# Fitting two helices against an acidic, aromatic surface

How do you cover greasy side chains on a protein crowded with negative charge? A binder has to bury the hydrophobic surface without stranding nearby carboxylates away from water. That is the problem posed by our target, a dsDNA-mimic protein from Bacillaceae.

Here is the target: MVDELRKVTQFTFHSEIDLLDFTAFPQVLDLSITMFSMDRDANEVFGEESRSDEFAGSFTISEEINYNYLSEEEEDAFWEFYEENEEVEEAEHKAIASWFYSCWLEAGGSSIKLPSYFSFHDHDLCLDLHQNKWISDDDKWFE

And here is our starting minibinder, two helices in 64 residues: GMTRREREEERRQLKYEIELYKAAIQLLEFKKSITGSGEDKDTLQDRIDALEAMIRENEERLRQ

The two are predicted to dock like this:
Amino acid sequence: MVDELRKVTQFTFHSEIDLLDFTAFPQVLDLSITMFSMDRDANEVFGEESRSDEFAGSFTISEEINYNYLSEEEEDAFWEFYEENEEVEEAEHKAIASWFYSCWLEAGGSSIKLPSYFSFHDHDLCLDLHQNKWISDDDKWFE
Amino acid sequence: GMTRREREEERRQLKYEIELYKAAIQLLEFKKSITGSGEDKDTLQDRIDALEAMIRENEERLRQ
């Protein structure tokens, strides 16, 4: 993850981009994190194919972890644990956010000039990465 | 300026979070045991380390 975030620090961003939105798509056995280049109207900014000197669109930061083949018994035990401990999802989300922030700092993410946010898909809050402060997701669009 | 009631509620929340983080660590240890990739194990260990740091922070606050 740090290596992918370090690549982001090297990008020259398209002038239409107003902010970077790092969105996590967590699943019980999988996780993906994608950076979206956004304008203030909440539209993704796409680059022209012929203009490869400026970054736009999306960039994959982290992809799902490939698990080895699970036995049927191992899979059943895993899902039973997860269902009996539904609050574990909240704790995992906090760990993912803390882990992402630490990696973003290590990669030099603070050098990125654009406003930058981390959020879980469809959650009401996002992390303002430059301020290290959770804010309402709606607030990032109205700056 | 925290009131006594607010302080008592904070302590209950901190203890609840510690137990929650411990349960998440158990889940992540299981995920780690079933992956064959050393890189993926390291990624899962980084998440475990984040949870352990959060436990330590809550434990420190409880000692206040």

All the structures are predictions, and every effect on binding is computed from them rather than measured. We compare each mutant with the best design up to that point, which I call the reference.

## Q26H and I34P

The complex carrying Q26H and I34P is predicted to be less tight than the starting one. On binder helix 1, Gln26 only grazes target Phe81, but Ile34 rests against target Tyr67 and Leu70 and makes backbone hydrogen bonds with target Asn68. The mutant has no reliable placement. Proline lacks an amide hydrogen and may disturb that backbone, though histidine could contribute too.

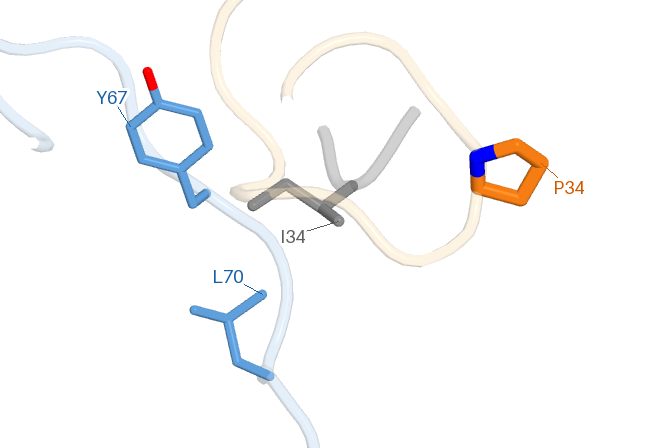
I34P laid onto the earlier pose, with the old side chain gray, the new one orange, and target Tyr67 and Leu70 blue. These views use one predicted model apiece and draw its polar contacts as dashes; the text counts only contacts that most of the models share.

## A23V

Computationally, the binder carrying A23V binds less favorably than the reference. Its Ala23 lightly brushes target Phe81, Asn85 and Val88, and with valine no convincing complex emerges. Perhaps this gap is too narrow for a branched side chain.

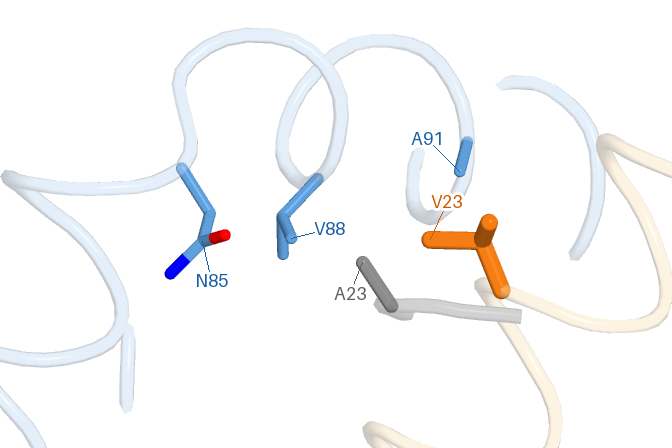
A23V beside target Asn85, Val88 and Ala91.

## K31L and L51I

The K31L, L51I mutant is expected to bind less tightly. Binder Lys31 lies against target Tyr67 and Phe78, hydrogen-bonds to the target's Val28 backbone and forms a salt bridge with its Glu92. Binder Leu51 meets target Ala95. The mutant cannot be placed confidently, and I suspect the lost amine, although the substitutions are not separated.

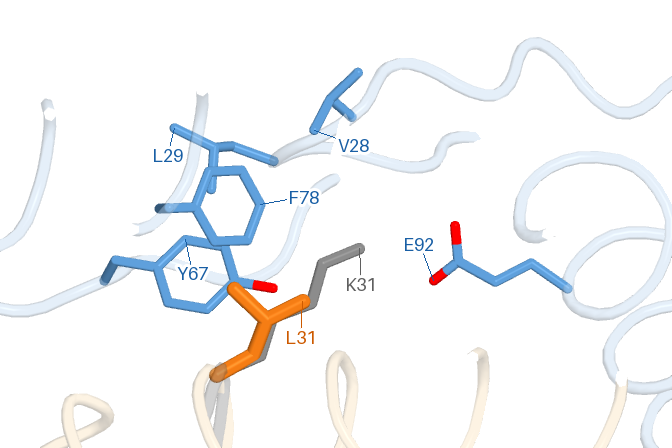
K31L laid onto the earlier pose, with target Val28, Leu29, Tyr67, Phe78 and Glu92.

## F30V and I34V

Now take F30V with I34V. The prediction: reduced binding. In the reference, binder Phe30 leans on target Phe78, and binder Ile34 on target Tyr67 and Leu70. The mutant's pose is uncertain. Valines offer less surface and favor helices only weakly, and either property could matter.

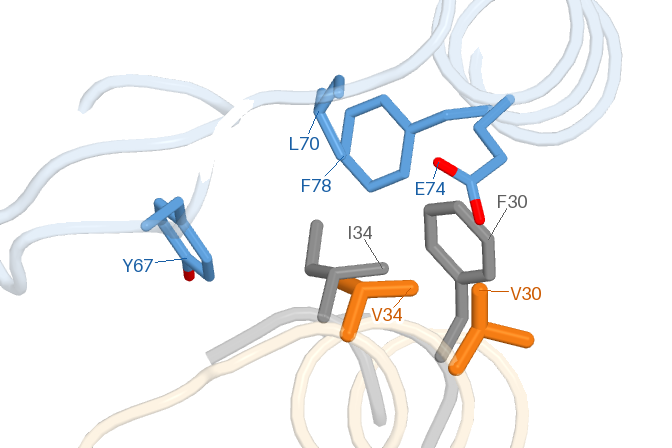
I34V and F30V laid onto the earlier pose, with target Tyr67, Leu70, Glu74 and Phe78.

## R47Q and L51S

Predicted binding with R47Q and L51S improves. On binder helix 2, Arg47 touches target Leu31, whereas Gln47 lies against target Trp99. Binder Ser51 only skims target Ala95, where leucine packs. Meanwhile binder Tyr16 and Tyr21 gain hydrogen bonds to target Glu90 and Ser98, respectively, so shedding bulk may let helix 1 settle differently. This mutant becomes the reference.

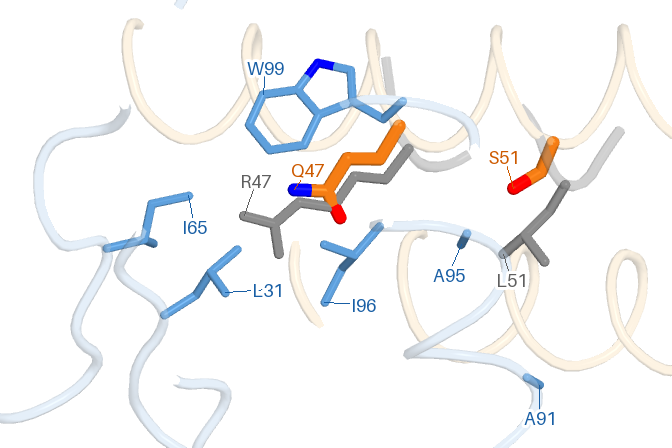
R47Q and L51S near target Leu31, Ala95 and Trp99.

## A24V and L27Y

For A24V with L27Y, modelled binding is far lower. Binder Ala24 sits against target Ala91, and binder Leu27 nestles among target Phe81, Tyr82, Val88 and Glu92. Both substitutions add volume where the chains already meet, so crowding may explain why no dependable pose appears.

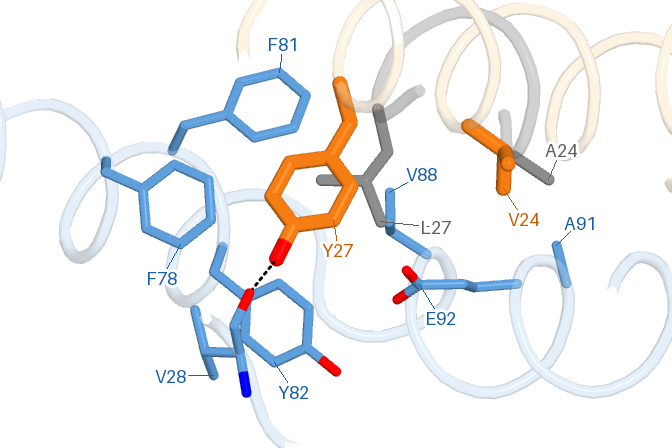
L27Y and A24V near target Phe81, Tyr82, Val88, Ala91 and Glu92.

## Y16E and L27A

The complex carrying Y16E and L27A is predicted to be about as tight as the reference. Binder Glu16 loses tyrosine's hydrogen bond to target Glu90. Binder Ala27 still reaches target Phe81 and Glu92, and binder Lys31 gains a hydrogen bond to target Tyr82, which may compensate. Position 27 apparently tolerates shrinking, but we keep the reference.

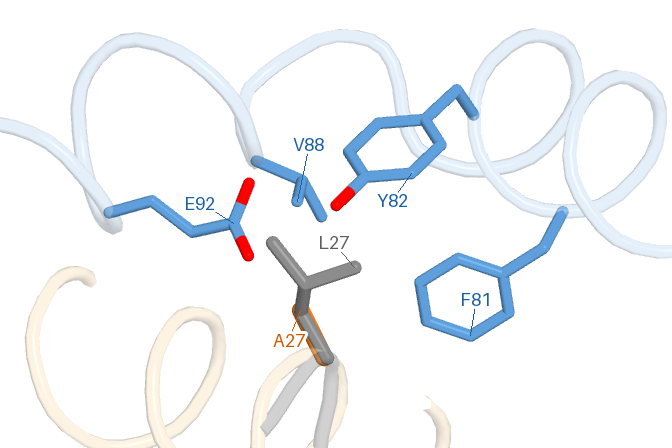
L27A among target Phe81, Tyr82, Val88 and Glu92.

## Q47R

Computationally, the binder carrying Q47R compares favorably with the reference. Arginine keeps glutamine's contact with target Trp99 and adds a salt bridge to target Glu63, plausibly a good match for a ring with acids nearby. We carry it forward.

Notice that this design differs from the start only by L51S. That isolates serine as preferable to leucine at binder position 51.

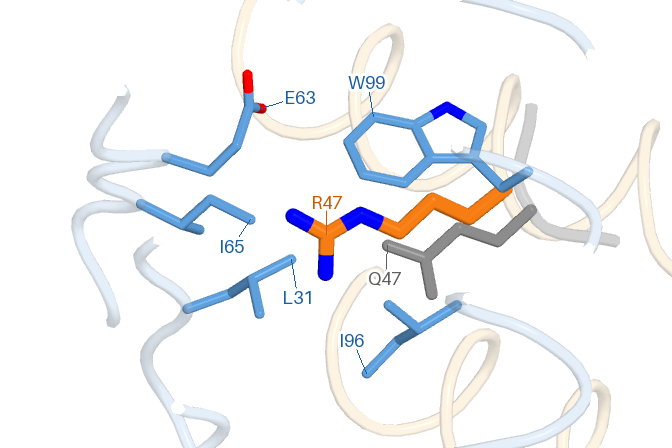
Q47R with target Leu31, Glu63, Ile65, Ile96 and Trp99.

## F30E and K31V

The F30E, K31V mutant is expected to bind far less tightly, and it finds no trustworthy pose. The binder gives up the ring that meets target Phe78 and the amine that pairs with target Glu92. Adding a carboxylate beside this acidic surface probably compounds those losses.

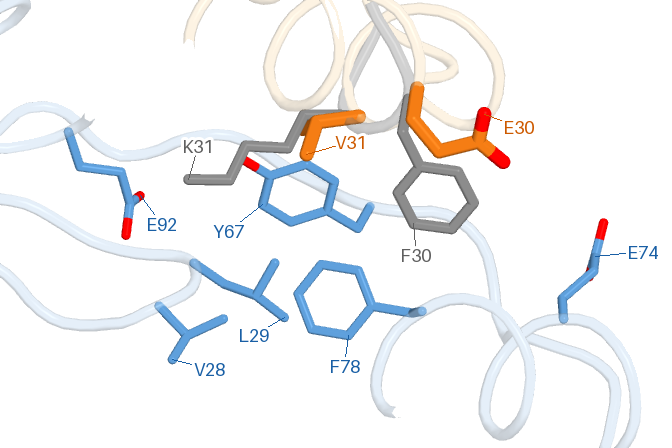
K31V and F30E laid onto the earlier pose, near target Tyr67, Glu74, Phe78 and Glu92.

## Q26M and L27F

Consider Q26M with L27F. The prediction: greatly reduced binding. Binder Gln26 hardly reaches the target, while binder Leu27 contacts target Phe78, Phe81, Tyr82 and Glu92. We have no secure mutant pose to inspect. Still, both rings tried at position 27 accompany large losses while alanine is tolerated, which suggests a size limit, though neither ring is tested alone.

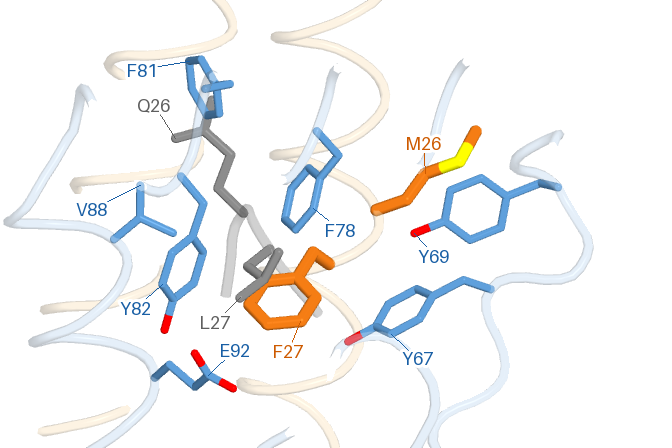
L27F and Q26M near target Phe78, Phe81, Tyr82 and Glu92.

## L28F and I34L

Predicted binding with L28F and I34L improves greatly. Binder Leu28 has no consistent partner, but Phe28 reaches target Glu92, Ala95 and Ile96. Binder Leu34 keeps isoleucine's contacts with target Tyr67 and Leu70 and a backbone hydrogen bond to Asn68, and adds target Glu74. Broader packing is a likely explanation, though we cannot divide the credit. Both substitutions enter the reference.

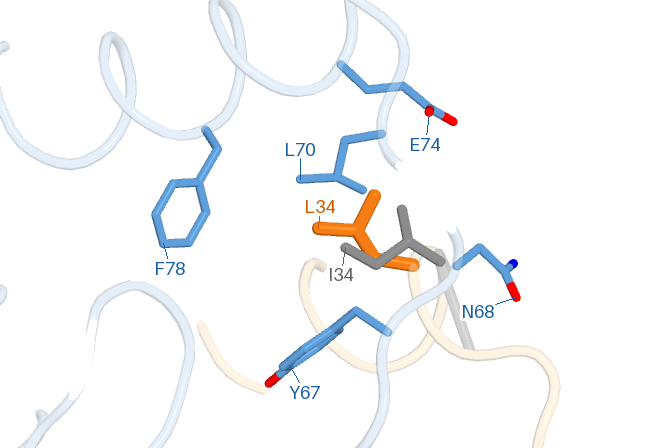
I34L with target Tyr67, Asn68, Leu70, Glu74 and Phe78.

## E17D and L34Y

For E17D with L34Y, computed binding is higher. Binder Asp17 preserves glutamate's packing and salt bridge with target Lys94. Binder Tyr34 gives up leucine's contacts with target Tyr67, Asn68 and Leu70, and lies against target Glu74 and Phe78. Binder Gly36 also gains a backbone hydrogen bond to target Tyr69. The new contact between rings may help, but so may the shorter acid, and we carry both forward.

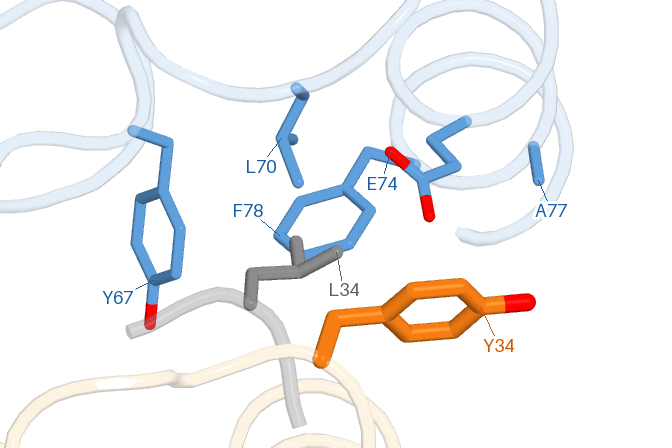
L34Y with target Tyr67, Leu70, Glu74, Ala77 and Phe78.

## Y34V and S51V

The complex carrying Y34V and S51V is predicted to be less tight than the reference. Binder Val34 keeps target Phe78 but trades Glu74 for Leu70. Binder Val51 presses on target Ala95, which serine only skims, and binder Tyr21 loses its packing against target Ala95 and Ser98. Bulk at 51 may interfere with that tyrosine, though the lost ring at 34 could matter as well.

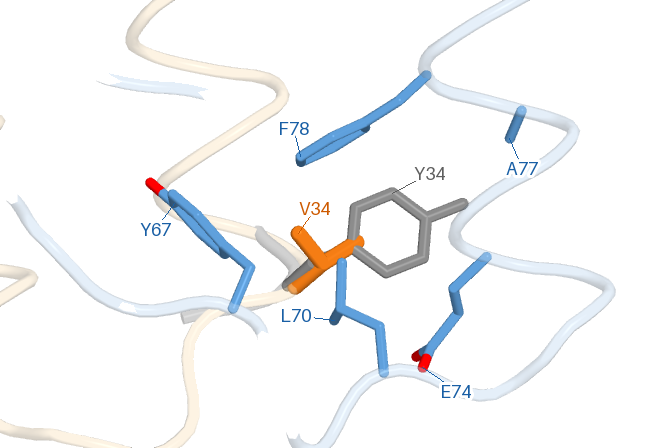
Y34V with target Tyr67, Leu70, Glu74, Ala77 and Phe78.

## L20K and R47K

The L20K, R47K mutant is expected to bind far less tightly. In the current reference, binder Leu20 touches target Glu90, Ala91 and Lys94, while binder Arg47 pairs with target Asp30 and rests on target Ile96 and Trp99. Neither lysine finds a lasting partner, and the binder shifts position. Positive charge alone seems insufficient, even on an acidic target.

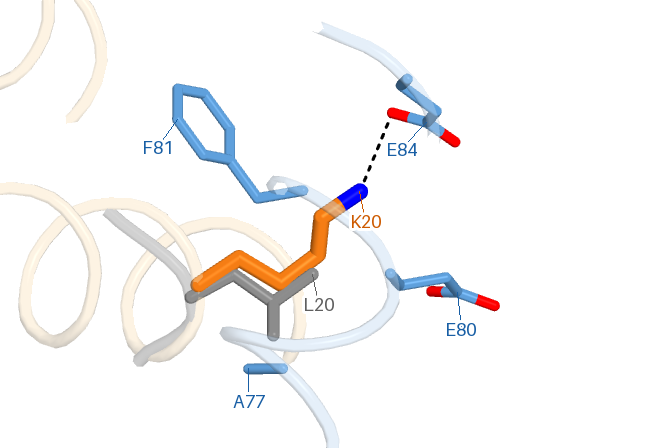
L20K with the old binder laid onto the new pose, near target Ala77, Glu80, Phe81 and Glu84.

## F30Y and R47W

Now take F30Y with R47W. The prediction: much weaker binding. Binder Tyr30 keeps target Phe78 and Phe81 but loses Ala77. Binder Trp47 spreads over target Leu31, Ile65, Ile96 and Trp99, yet cannot replace arginine's salt bridge to target Asp30. The lost charge pair, or a poorly accommodated hydroxyl at 30, may outweigh the added packing.

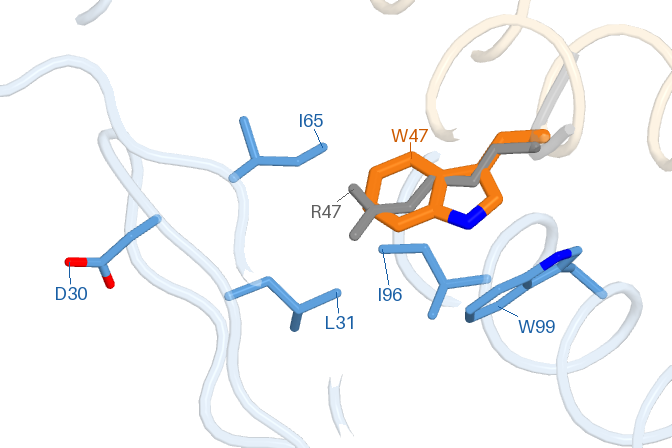
R47W with target Asp30, Leu31, Ile65, Ile96 and Trp99.

## D40M and M54E

Predicted binding with D40M and M54E worsens. Binder Met40 keeps aspartate's contact with target Ile65 and adds target Tyr67. Binder Glu54 hydrogen-bonds to target Ser98, which methionine only grazes, while binder Tyr21 loses its own bond to that serine. The two may compete, but these mixed gains and losses do not clearly explain the result.

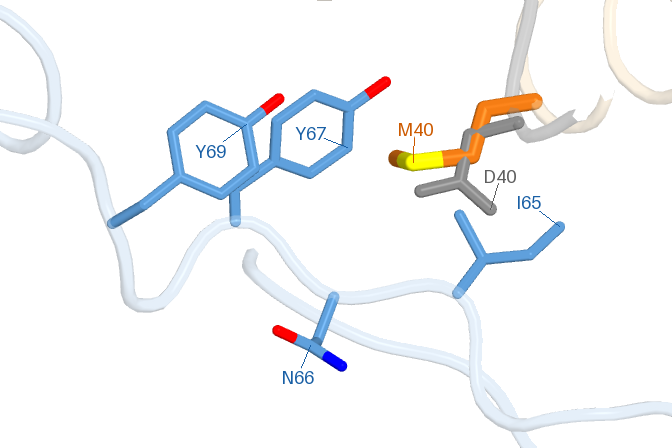
D40M with target Ile65, Asn66, Tyr67 and Tyr69.

## L44P and A50R

For L44P with A50R, modelled binding is lower. Binder Pro44 touches target Ile65, as leucine does, and binder Arg50 extends alanine's contact with target Trp99 to Ser98 and Ser102. However, binder Tyr21 and Gly36 lose their hydrogen bonds to the target. Proline may strain helix 2, although we cannot rule out an effect of the arginine.

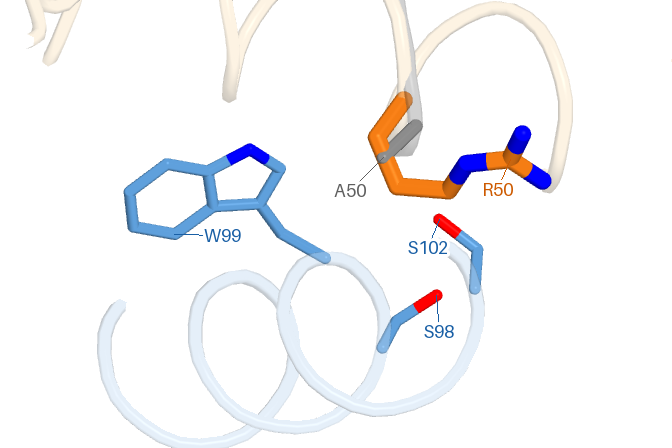
A50R with target Ser98, Trp99 and Ser102.

## What this target asks of a binder

The top-ranked design carries E17D, L28F, I34Y and L51S relative to the start. Its interface is modelled confidently, and its predicted binding is far better than the starting design's.

Here is its sequence: GMTRREREEERRQLKYDIELYKAAIQLFEFKKSYTGSGEDKDTLQDRIDASEAMIRENEERLRQ

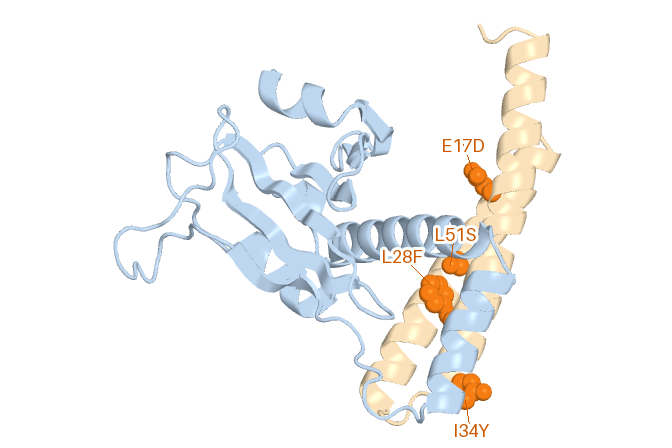
The whole final complex, with the target pale blue, the binder pale orange, and side chains that differ from the start as orange spheres.

The predictions favor a largely hydrophobic face on binder helix 1. Its Phe30 and Tyr34 meet target Phe78, its Phe28 covers target Glu92 and Ala95, and its Leu20 lies on target Ala91. Polar partners accompany that packing: binder Lys31 with target Glu92, an acid at binder position 17 with target Lys94, and binder Tyr21 with target Ser98.

On helix 2, they favor arginine at binder position 47, where it can lie on target Trp99 and reach a carboxylate, and a small serine at binder position 51, opposite target Ala95. These two preferences, along with alanine over valine at binder position 23, have the most direct support.

The other cautions come from paired substitutions and are less certain. The predictions lean toward keeping binder position 24 small, avoiding rings at 27, keeping polar groups away from 20 and 30, preserving the lysine at 31, and leaving proline out of both helices.